Interviewer: The target is a peptidase C39-like domain-containing protein from Chloroflexota: MEPGLGTQFSHIRKLERLKIAVTYRMCGALEELYTFLTAGWPCIASVQTQELPYWNGVNVYHAVVVVGMDATQVYLNDPELPAGPVPVSLRDFDLAWLAQDETYAVISN

The starting antibody Fv is: VH: EVQLVESGGGLVQPGGSLRLSCAASGFTNIFSPTHWVRQAPGKGLEWVAGIFLYSRRTYYADSVKGRFTISADTSKNTAYLQMNSLRAEDTAVYYCARPDDDLPGGLAYWGQGTLVTVSS VL: DIQMTQSPSSLSASVGDRVTITCRASQDIIKQLAWYQQKPGKAPKLLISWADHLESGVPSRFSGSGSGTDFTLTISSLQPEDFATYYCQQFYDPPYTFGQGTKVEIK

The two are predicted to dock like this:
């Protein structure tokens, strides 16, 4: 796999050039992500990959798309994987997300 | 079937304390917060406090910060509002309310309210 | 804190009238806005969530619109049971503030 793994969160600003409205938030809670998800608004979360088990200890700043949640897991579309979504525990996602100040973006349609 | 039942209201002197309870049933989603909303006689609705059950975050209106504490016992499906240093202006009907599990947002479910009267 | 300002504070209308109530947020709240109806002695009833999503069981004469800071609740043809007080509420950022309310009265 190439150096520079992970999609940088800052690349979301390219969507703004395409006139796609983006709302940025910090210090988020899983309850906030759930609320947006159920209303049909996917969220892009900034994560530290070391805390995501499927990254196998690789530690980079990365953006993932939160596409689902249930009582035990968060479901991610990860640009570095050929297929998704991938489940991670609420705890593992929380730790990865906390490491990036619980930062996320909401894409408005 | 979803139900919210408040209890613990009553008459109390200024400076006193009360604890309100909100017993919930029929909710299955841990990401659905519980809120307290009050309404003074003849006045509008005022959001008072909220708790996110999973993240354990609590939030308060400025009018009650430092005096009120929201908490929850998830094993009993019950939220609590501990009200200390009560003032006359805290006199109101207190509602607990929750959003719908499947489309959270606005407060889809409300209890019938419990009256708190703070008077000498 | 996000301030929610409703207009008007009260209005008088006849059965069959089109009624419009506005709600303005002090900052951008996207579409995280709810509308409630309250009759005397009763708990509030959620009418609309997410600015324009009509709740189950709410008559189709109720509609909501808006995004960002300016929101509107419309009752297309007022019915006798619609005389009540209406509140908006933002659920974007705590504290989750309500507007001051709009009382709709029979003319």
């Amino acid at each position: 796999m190439e150096p520079g793994l992970g999609t940088q969160f800052s690349h979301i600003r390219k969507l703004e050039r395409l006139k796609i409205a983006v709302t940025y938030r910090m210090c988020g809670a899983l309850e906030e992500l759930y609320t947006f998800l159920t209303a049909g608004w996917p969220c892009i979360a900034s994560v530290q990959t070391q805390e995501l088990p499927y990254w196998n200890g690789v530690n980079v700043y990365h953006a993932v798309v939160v596409v689902g949640m249930d009582a035990t897991q968060v479901y991610l579309n990860d640009p570095e994987l050929p297929a998704g979504p991938v489940p991670v525990s609420l705890r593992d996602f929380d730790l990865a997300w906390l490491a990036q100040d619980e930062t996320y973006a909401v894409i408005s349609n | 079937e979803v139900q919210l039942v408040e209890s613990g209201g009553g008459l109390v002197q200024p400076g006193g304390s009360l604890r309100l309870s909100c017993a919930a049933s029929g909710f299955t989603n841990i990401f659905s917060p519980t809120h307290w909303v009050r309404q003074a006689p003849g006045k509008g609705l005022e959001w008072v406090a909220g708790i996110f059950l999973y993240s354990r975050r609590t939030y308060y209106a400025d009018s009650v910060k430092g005096r009120f504490t929201i908490s929850a016992d998830t094993s009993k499906n019950t939220a609590y509002l501990q009200m200390n240093s009560l003032r006359a202006e805290d006199t109101a009907v207190y509602y607990c309310a929750r959003p719908d599990d499947d489309l959270p947002g606005g407060l889809a479910y409300w209890g019938q309210g419990t009256l708190v009267t703070v008077s000498s | 804190d996000i301030q929610m300002t409703q207009s008007p504070s009260s209005l008088s209308a006849s059965v069959g009238d089109r009624v419009t109530i506005t709600c303005r947020a002090s900052q951008d709240i996207i579409k995280q806005l709810a509308w409630y109806q309250q009759k005397p002695g009763k708990a509030p009833k959620l009418l609309i969530s997410w600015a324009d999503h009509l709740e189950s069981g709410v008559p189709s004469r109720f509609s909501g619109s808006g995004s960002g800071t300016d929101f509107t609740l419309t009752i297309s043809s007022l019915q006798p049971e619609d005389f009540a007080t209406y509140y908006c509420q933002q659920f974007y950022d705590p504290p989750y503030t309500f507007g001051q309310g709009t009382k709709v009265e029979i003319k």

Designer: All structures and binding outcomes here are computed predictions, not measurements.

Interviewer: Numbering sequentially along the heavy (H:) and light (L:) chains, does L:glutamine 32 to tyrosine make a weaker binder?

Designer: Yes, a much weaker one is predicted. In CDR-L1, L:Gln32 rests against target Phe36. The variant has no reliable pose, perhaps because a rigid ring fits that space poorly. The starting design remains the template, our best so far.

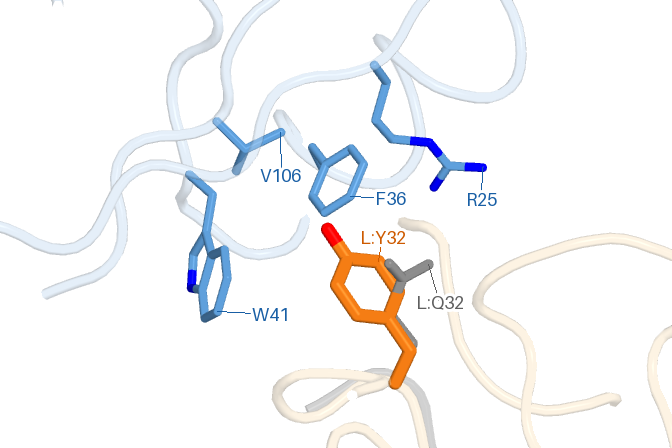
L:glutamine 32 to tyrosine near target Arg25, Phe36 and Trp41, with the old side chain gray, the new orange and target residues blue. In every panel, a dashed line is a polar contact in that particular model; a bond that most other predictions lack is treated as absent in the text.

Interviewer: Verdict on H:phenylalanine 52 to asparagine with L:tyrosine 92 to glutamine?

Designer: Strongly detrimental, by prediction. H:Phe52 in CDR-H2 covers target Ala29 and Glu31, while L:Tyr92 in CDR-L3 lies against target Arg25 and hydrogen-bonds to it through the backbone. No convincing pose emerges, and either lost ring could be responsible.

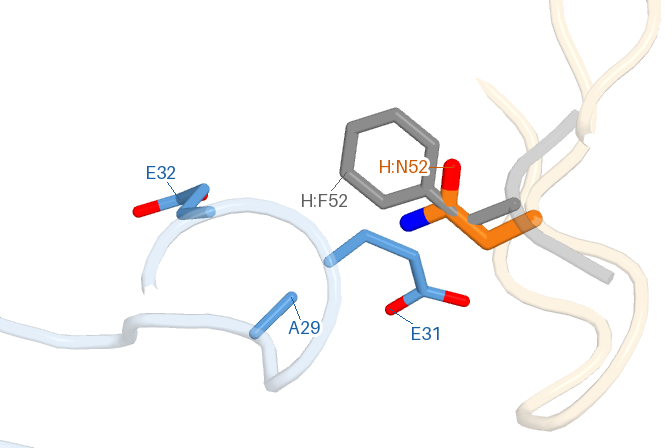
H:phenylalanine 52 to asparagine beside target Ala29, Glu31 and Glu32.

Interviewer: Does H:asparagine 29 to valine with H:leucine 53 to phenylalanine weaken the interaction?

Designer: Yes, the modelled interaction weakens greatly. H:Asn29 in CDR-H1 hydrogen-bonds to target Tyr34, which valine's side chain cannot do. H:Leu53 in CDR-H2 only grazes target Glu31. The variant's placement is uncertain, and the edits can't be separated.

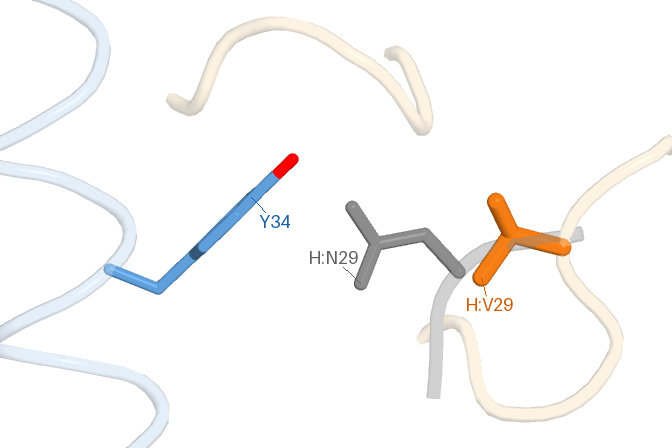
H:asparagine 29 to valine beside target Tyr34.

Interviewer: Might H:phenylalanine 31 to tyrosine with H:phenylalanine 52 to tyrosine make a weaker binder?

Designer: Yes, far weaker in the prediction, with no dependable pose. H:Phe31 in CDR-H1 nestles among target Leu30, Glu31, Tyr34, Met69, Asp70 and Leu90. A hydroxyl may be hard to bury there, though H:52 gains one too.

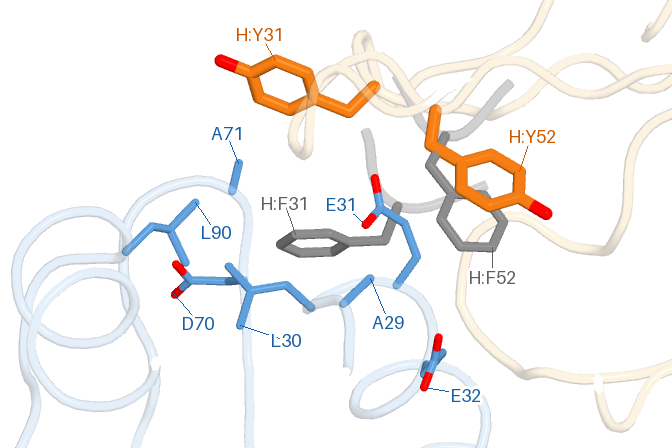
H:phenylalanines 31 and 52 to tyrosine near target Ala29, Leu30, Glu31 and Leu90.

Interviewer: Verdict on H:proline 104 to leucine?

Designer: Highly beneficial, as predicted, so this becomes the template. In CDR-H3, proline lies against target Tyr34, Thr35 and Thr38. Leucine keeps the first two contacts and makes a backbone hydrogen bond to Thr38, plausibly helped by the amide hydrogen proline lacks. The gain comes despite H:Asp101 losing its backbone bond to target Tyr34, and L:Lys31 loosening from target Trp41.

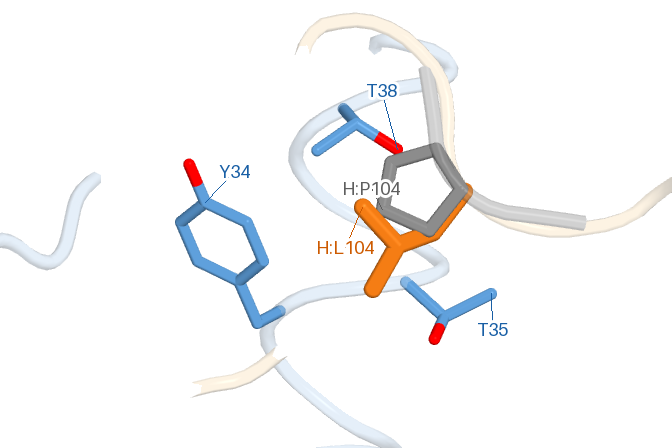
H:proline 104 to leucine beside target Tyr34, Thr35 and Thr38.

Interviewer: Does H:leucine 104 to asparagine with L:tyrosine 92 to asparagine weaken the interaction?

Designer: Yes, sharply, in the model. H:104 lets go of target Tyr34, Thr35 and Thr38, and L:92 of target Thr23 and Arg25. The pose shifts, and L:Asp93 loses its salt bridge to Arg25. Small polar side chains probably cannot replace both packing surfaces.

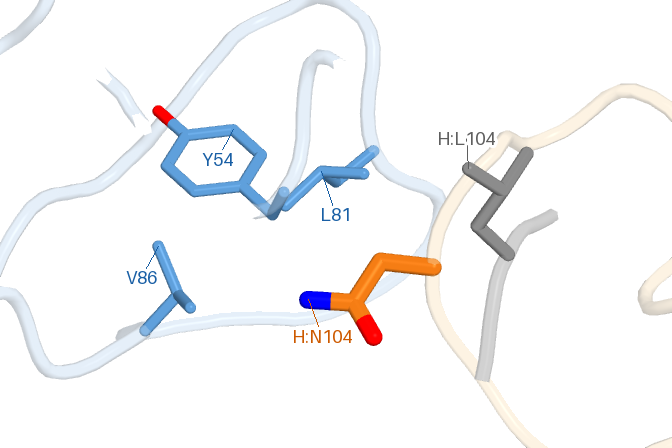
H:leucine 104 to asparagine, shown with target Tyr54, Leu81 and Val86.

Interviewer: Would H:phenylalanine 31 to methionine make a weaker binder?

Designer: Yes, predicted binding is far weaker. Methionine keeps target Tyr34 and Met69 and reaches Ala71, but gives up Leu30, Glu31, Asp70 and Leu90. H:Tyr54 also loses its hydrogen bond to target Asp94. Hydrophobicity alone seems insufficient without the ring's shape.

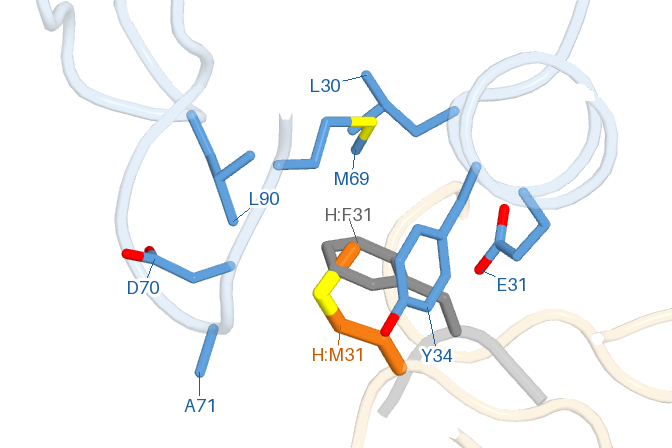
H:phenylalanine 31 to methionine among target Leu30, Tyr34, Met69, Ala71 and Leu90.

Interviewer: Verdict on H:phenylalanine 31 to tyrosine alone?

Designer: Severely detrimental, the prediction says, with no trustworthy pose. That isolates the hydroxyl, which presumably crowds the site around target Leu30, Met69 and Leu90 or finds no partner there.

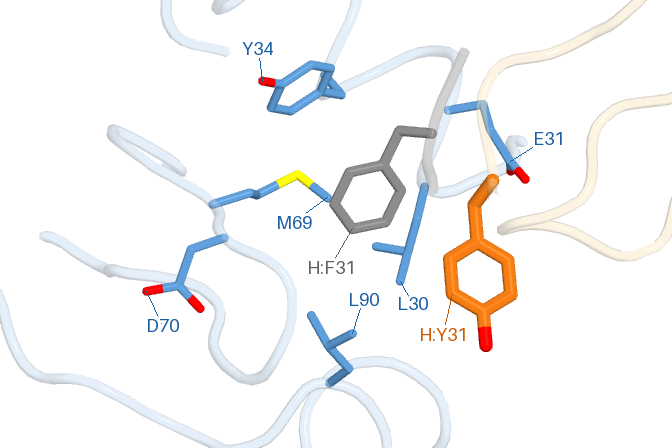
H:phenylalanine 31 to tyrosine among target Leu30, Tyr34, Met69 and Leu90.

Interviewer: Does H:phenylalanine 31 to lysine with L:lysine 31 to aspartate weaken the interaction?

Designer: Yes, the expected loss is large, and the pose is unresolved. L:Lys31 in CDR-L1 only brushes target Trp41 in this template. I suspect the charge introduced into H:Phe31's largely hydrophobic site, but this pair can't establish that.

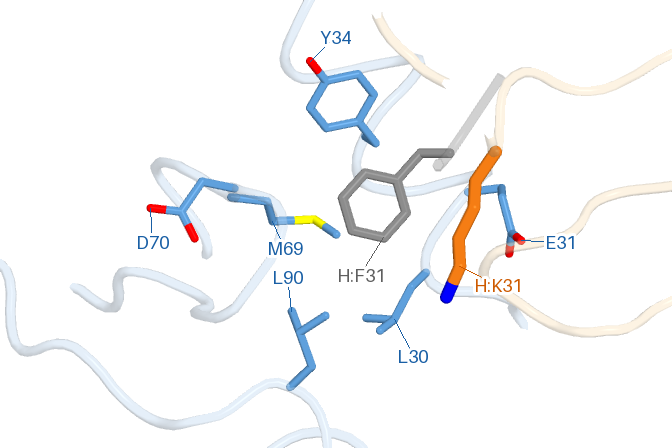
H:phenylalanine 31 to lysine among target Leu30, Glu31, Met69 and Asp70.

Interviewer: Is the binder weaker with H:tyrosine 54 to tryptophan and H:leucine 104 to asparagine?

Designer: Yes, predicted to be far weaker, without a settled pose. H:Tyr54 in CDR-H2 leans on target Leu30 and Leu90 and hydrogen-bonds to Asp94. Tryptophan is larger and lacks the hydroxyl, while asparagine removes H:Leu104's hydrophobic surface. Either could matter.

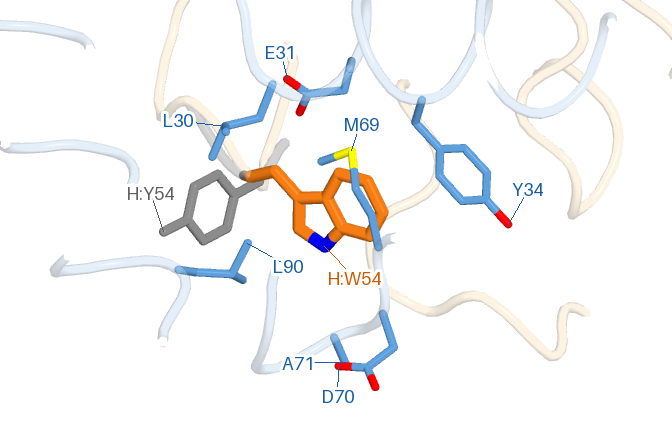
H:tyrosine 54 to tryptophan near target Leu30, Glu31 and Leu90.

Interviewer: Verdict on H:phenylalanine 52 to tyrosine with L:glutamine 32 to methionine?

Designer: Predicted to be beneficial, and both enter the template. H:Tyr52 still covers target Ala29 and Glu31, and L:Met32 still meets target Phe36. L:Lys31 and L:Trp50 gain contact with target Trp41. Flexible, nonpolar methionine may suit that aromatic patch, but neither edit can claim the credit alone.

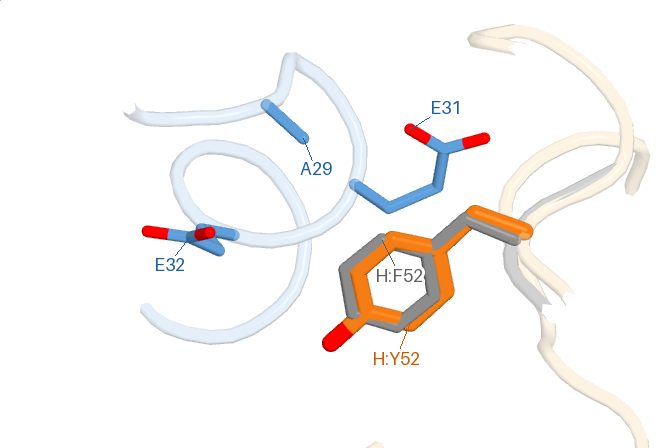
H:phenylalanine 52 to tyrosine beside target Ala29, Glu31 and Glu32.

Interviewer: Does H:phenylalanine 31 to tyrosine with H:aspartate 102 to serine weaken the interaction?

Designer: Yes, the computed interaction is much weaker and its geometry uncertain. H:Asp102 in CDR-H3 hardly reaches target Thr38. Tyrosine at H:31 is damaging on its own, so it is the likelier cause.

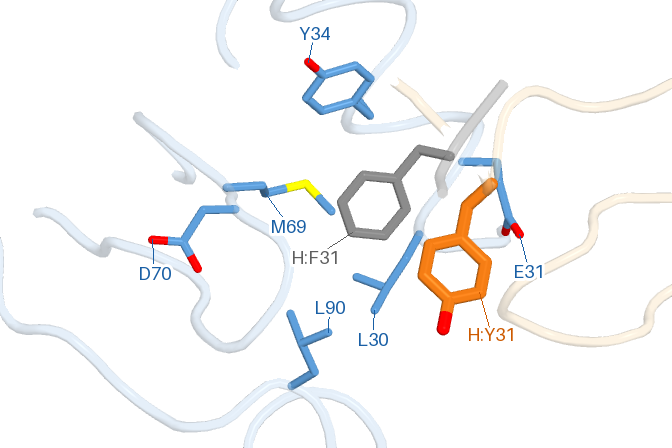
H:phenylalanine 31 to tyrosine near target Tyr34, Met69 and Leu90.

Interviewer: Might H:phenylalanine 31 to tyrosine with H:glycine 106 to alanine make a weaker binder?

Designer: Yes, much weaker, as modelled. The pose shifts, and H:Tyr31 trades the old contacts for target Ala71, touching it and hydrogen-bonding to its backbone. H:Asn29 loses target Tyr34. H:106 in CDR-H3 has no stable contact either way. The new bond seems a poor exchange for the ring's packing.

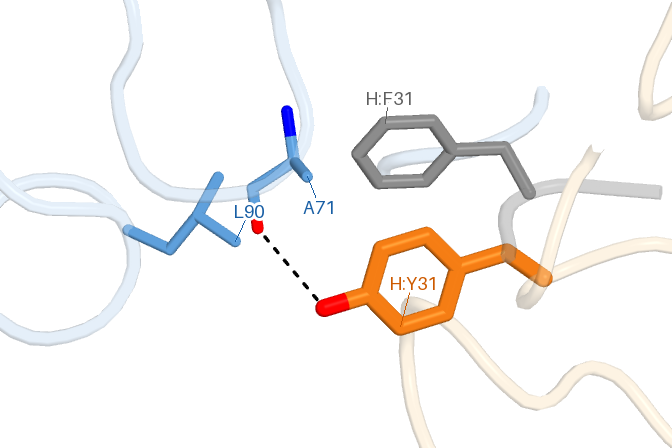
H:phenylalanine 31 to tyrosine with target Ala71 and Leu90.

Interviewer: Verdict on H:phenylalanine 31 to tyrosine with H:threonine 58 to isoleucine?

Designer: Very detrimental in the prediction, with no clear pose. H:Thr58 in CDR-H2 makes no lasting target contact, so the hydroxyl at H:31 is again the main suspect.

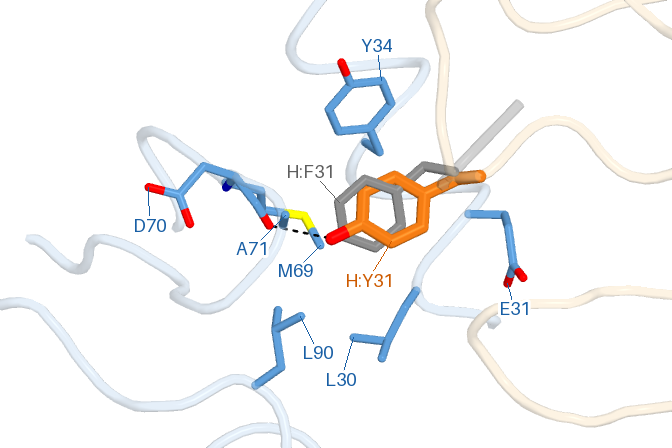
H:phenylalanine 31 to tyrosine near target Leu30, Met69, Ala71 and Leu90.

Interviewer: Does H:tyrosine 52 to leucine weaken the interaction?

Designer: No, predicted binding is essentially unaffected, and the template keeps tyrosine. Leucine loses target Ala29 but retains Glu31, suggesting that nonpolar bulk serves here even without a ring.

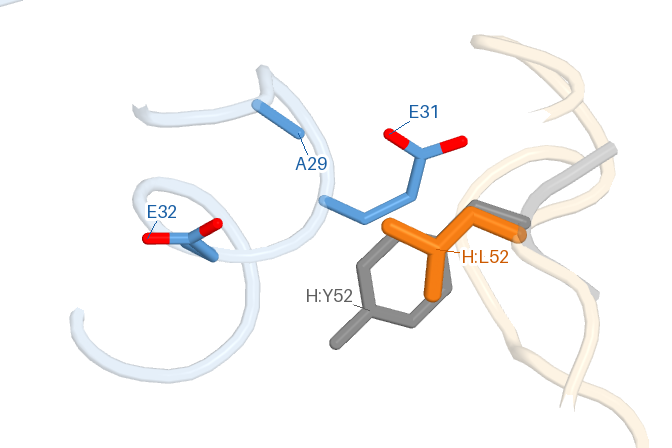
H:tyrosine 52 to leucine beside target Ala29, Glu31 and Glu32.

Interviewer: Would H:isoleucine 30 to arginine with H:tyrosine 54 to asparagine make a weaker binder?

Designer: Yes, far weaker is the prediction, and no firm pose appears. Arginine puts a charge where H:Ile30 in CDR-H1 touches target Ala71. Asparagine is probably too short to span target Leu30, Leu90 and Asp94 as H:Tyr54 does. Their separate costs are unknown.

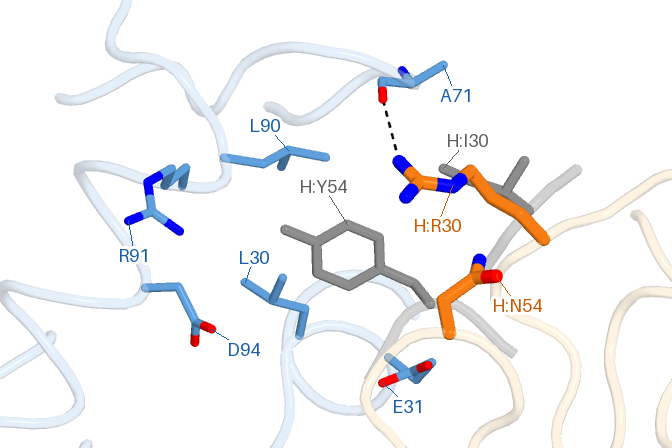
H:isoleucine 30 to arginine and H:tyrosine 54 to asparagine near target Leu30, Ala71, Leu90 and Asp94.

Interviewer: Verdict on H:phenylalanine 31 to glutamine with H:serine 55 to tyrosine?

Designer: Predicted to be heavily detrimental, with the placement in doubt. H:Ser55 in CDR-H2 hydrogen-bonds to target Glu31 through both backbone and side chain. Tyrosine may be too bulky for that, and glutamine too polar for H:Phe31's site.

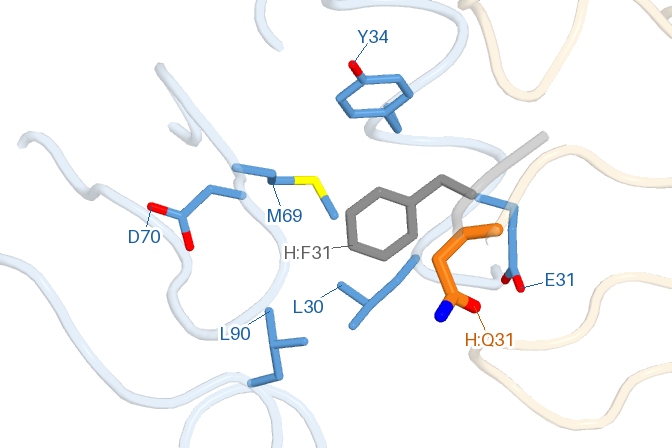
H:phenylalanine 31 to glutamine among target Leu30, Glu31, Tyr34 and Met69.

Interviewer: Does H:leucine 103 to proline with L:isoleucine 30 to threonine weaken the interaction?

Designer: Yes, greatly, by prediction. In CDR-H3, H:103 moves from target Thr38 and Ala39 to Glu31, Tyr34 and Thr35. In CDR-L1, L:30 leaves target Phe36 and Trp41 for Thr23. New hydrogen bonds to Thr35 apparently don't offset that lost packing and the broken bonds to Tyr34 and Asp94.

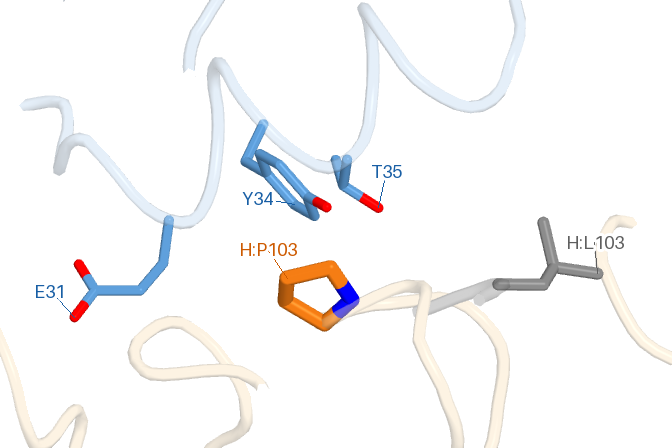
H:leucine 103 to proline near target Glu31, Tyr34 and Thr35.

Interviewer: Which design comes out best?

Designer: The template with H:Tyr52, H:Leu104 and L:Met32, predicted to bind far better than the start: VH: EVQLVESGGGLVQPGGSLRLSCAASGFTNIFSPTHWVRQAPGKGLEWVAGIYLYSRRTYYADSVKGRFTISADTSKNTAYLQMNSLRAEDTAVYYCARPDDDLLGGLAYWGQGTLVTVSS VL: DIQMTQSPSSLSASVGDRVTITCRASQDIIKMLAWYQQKPGKAPKLLISWADHLESGVPSRFSGSGSGTDFTLTISSLQPEDFATYYCQQFYDPPYTFGQGTKVEIK

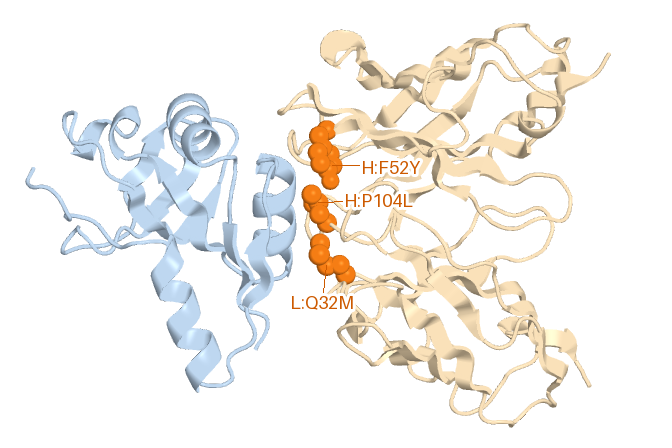
The final complex, with the target pale blue, the binder pale orange and the changed side chains as orange spheres.

Interviewer: What does this target want from a binder?

Designer: The predictions favor phenylalanine at H:31, against target Tyr34, Met69 and Leu90, and leucine at H:104, along the helix bearing Tyr34 to Thr38. H:52 accepts tyrosine or leucine. With less certainty, since these edits come in pairs, they favor methionine at L:32 and isoleucine at L:30 against target Phe36, leucine at H:103, and tyrosine at H:54 and L:92.

The best model also keeps polar partners: H:Asn29 for target Tyr34, H:Ser55 for Glu31, H:Arg57 for Glu102 and L:Asp93 for Arg25. The predictions argue against replacing H:Phe31, even with tyrosine or methionine, against tyrosine at L:32, and against trading broad packing surfaces for small polar side chains.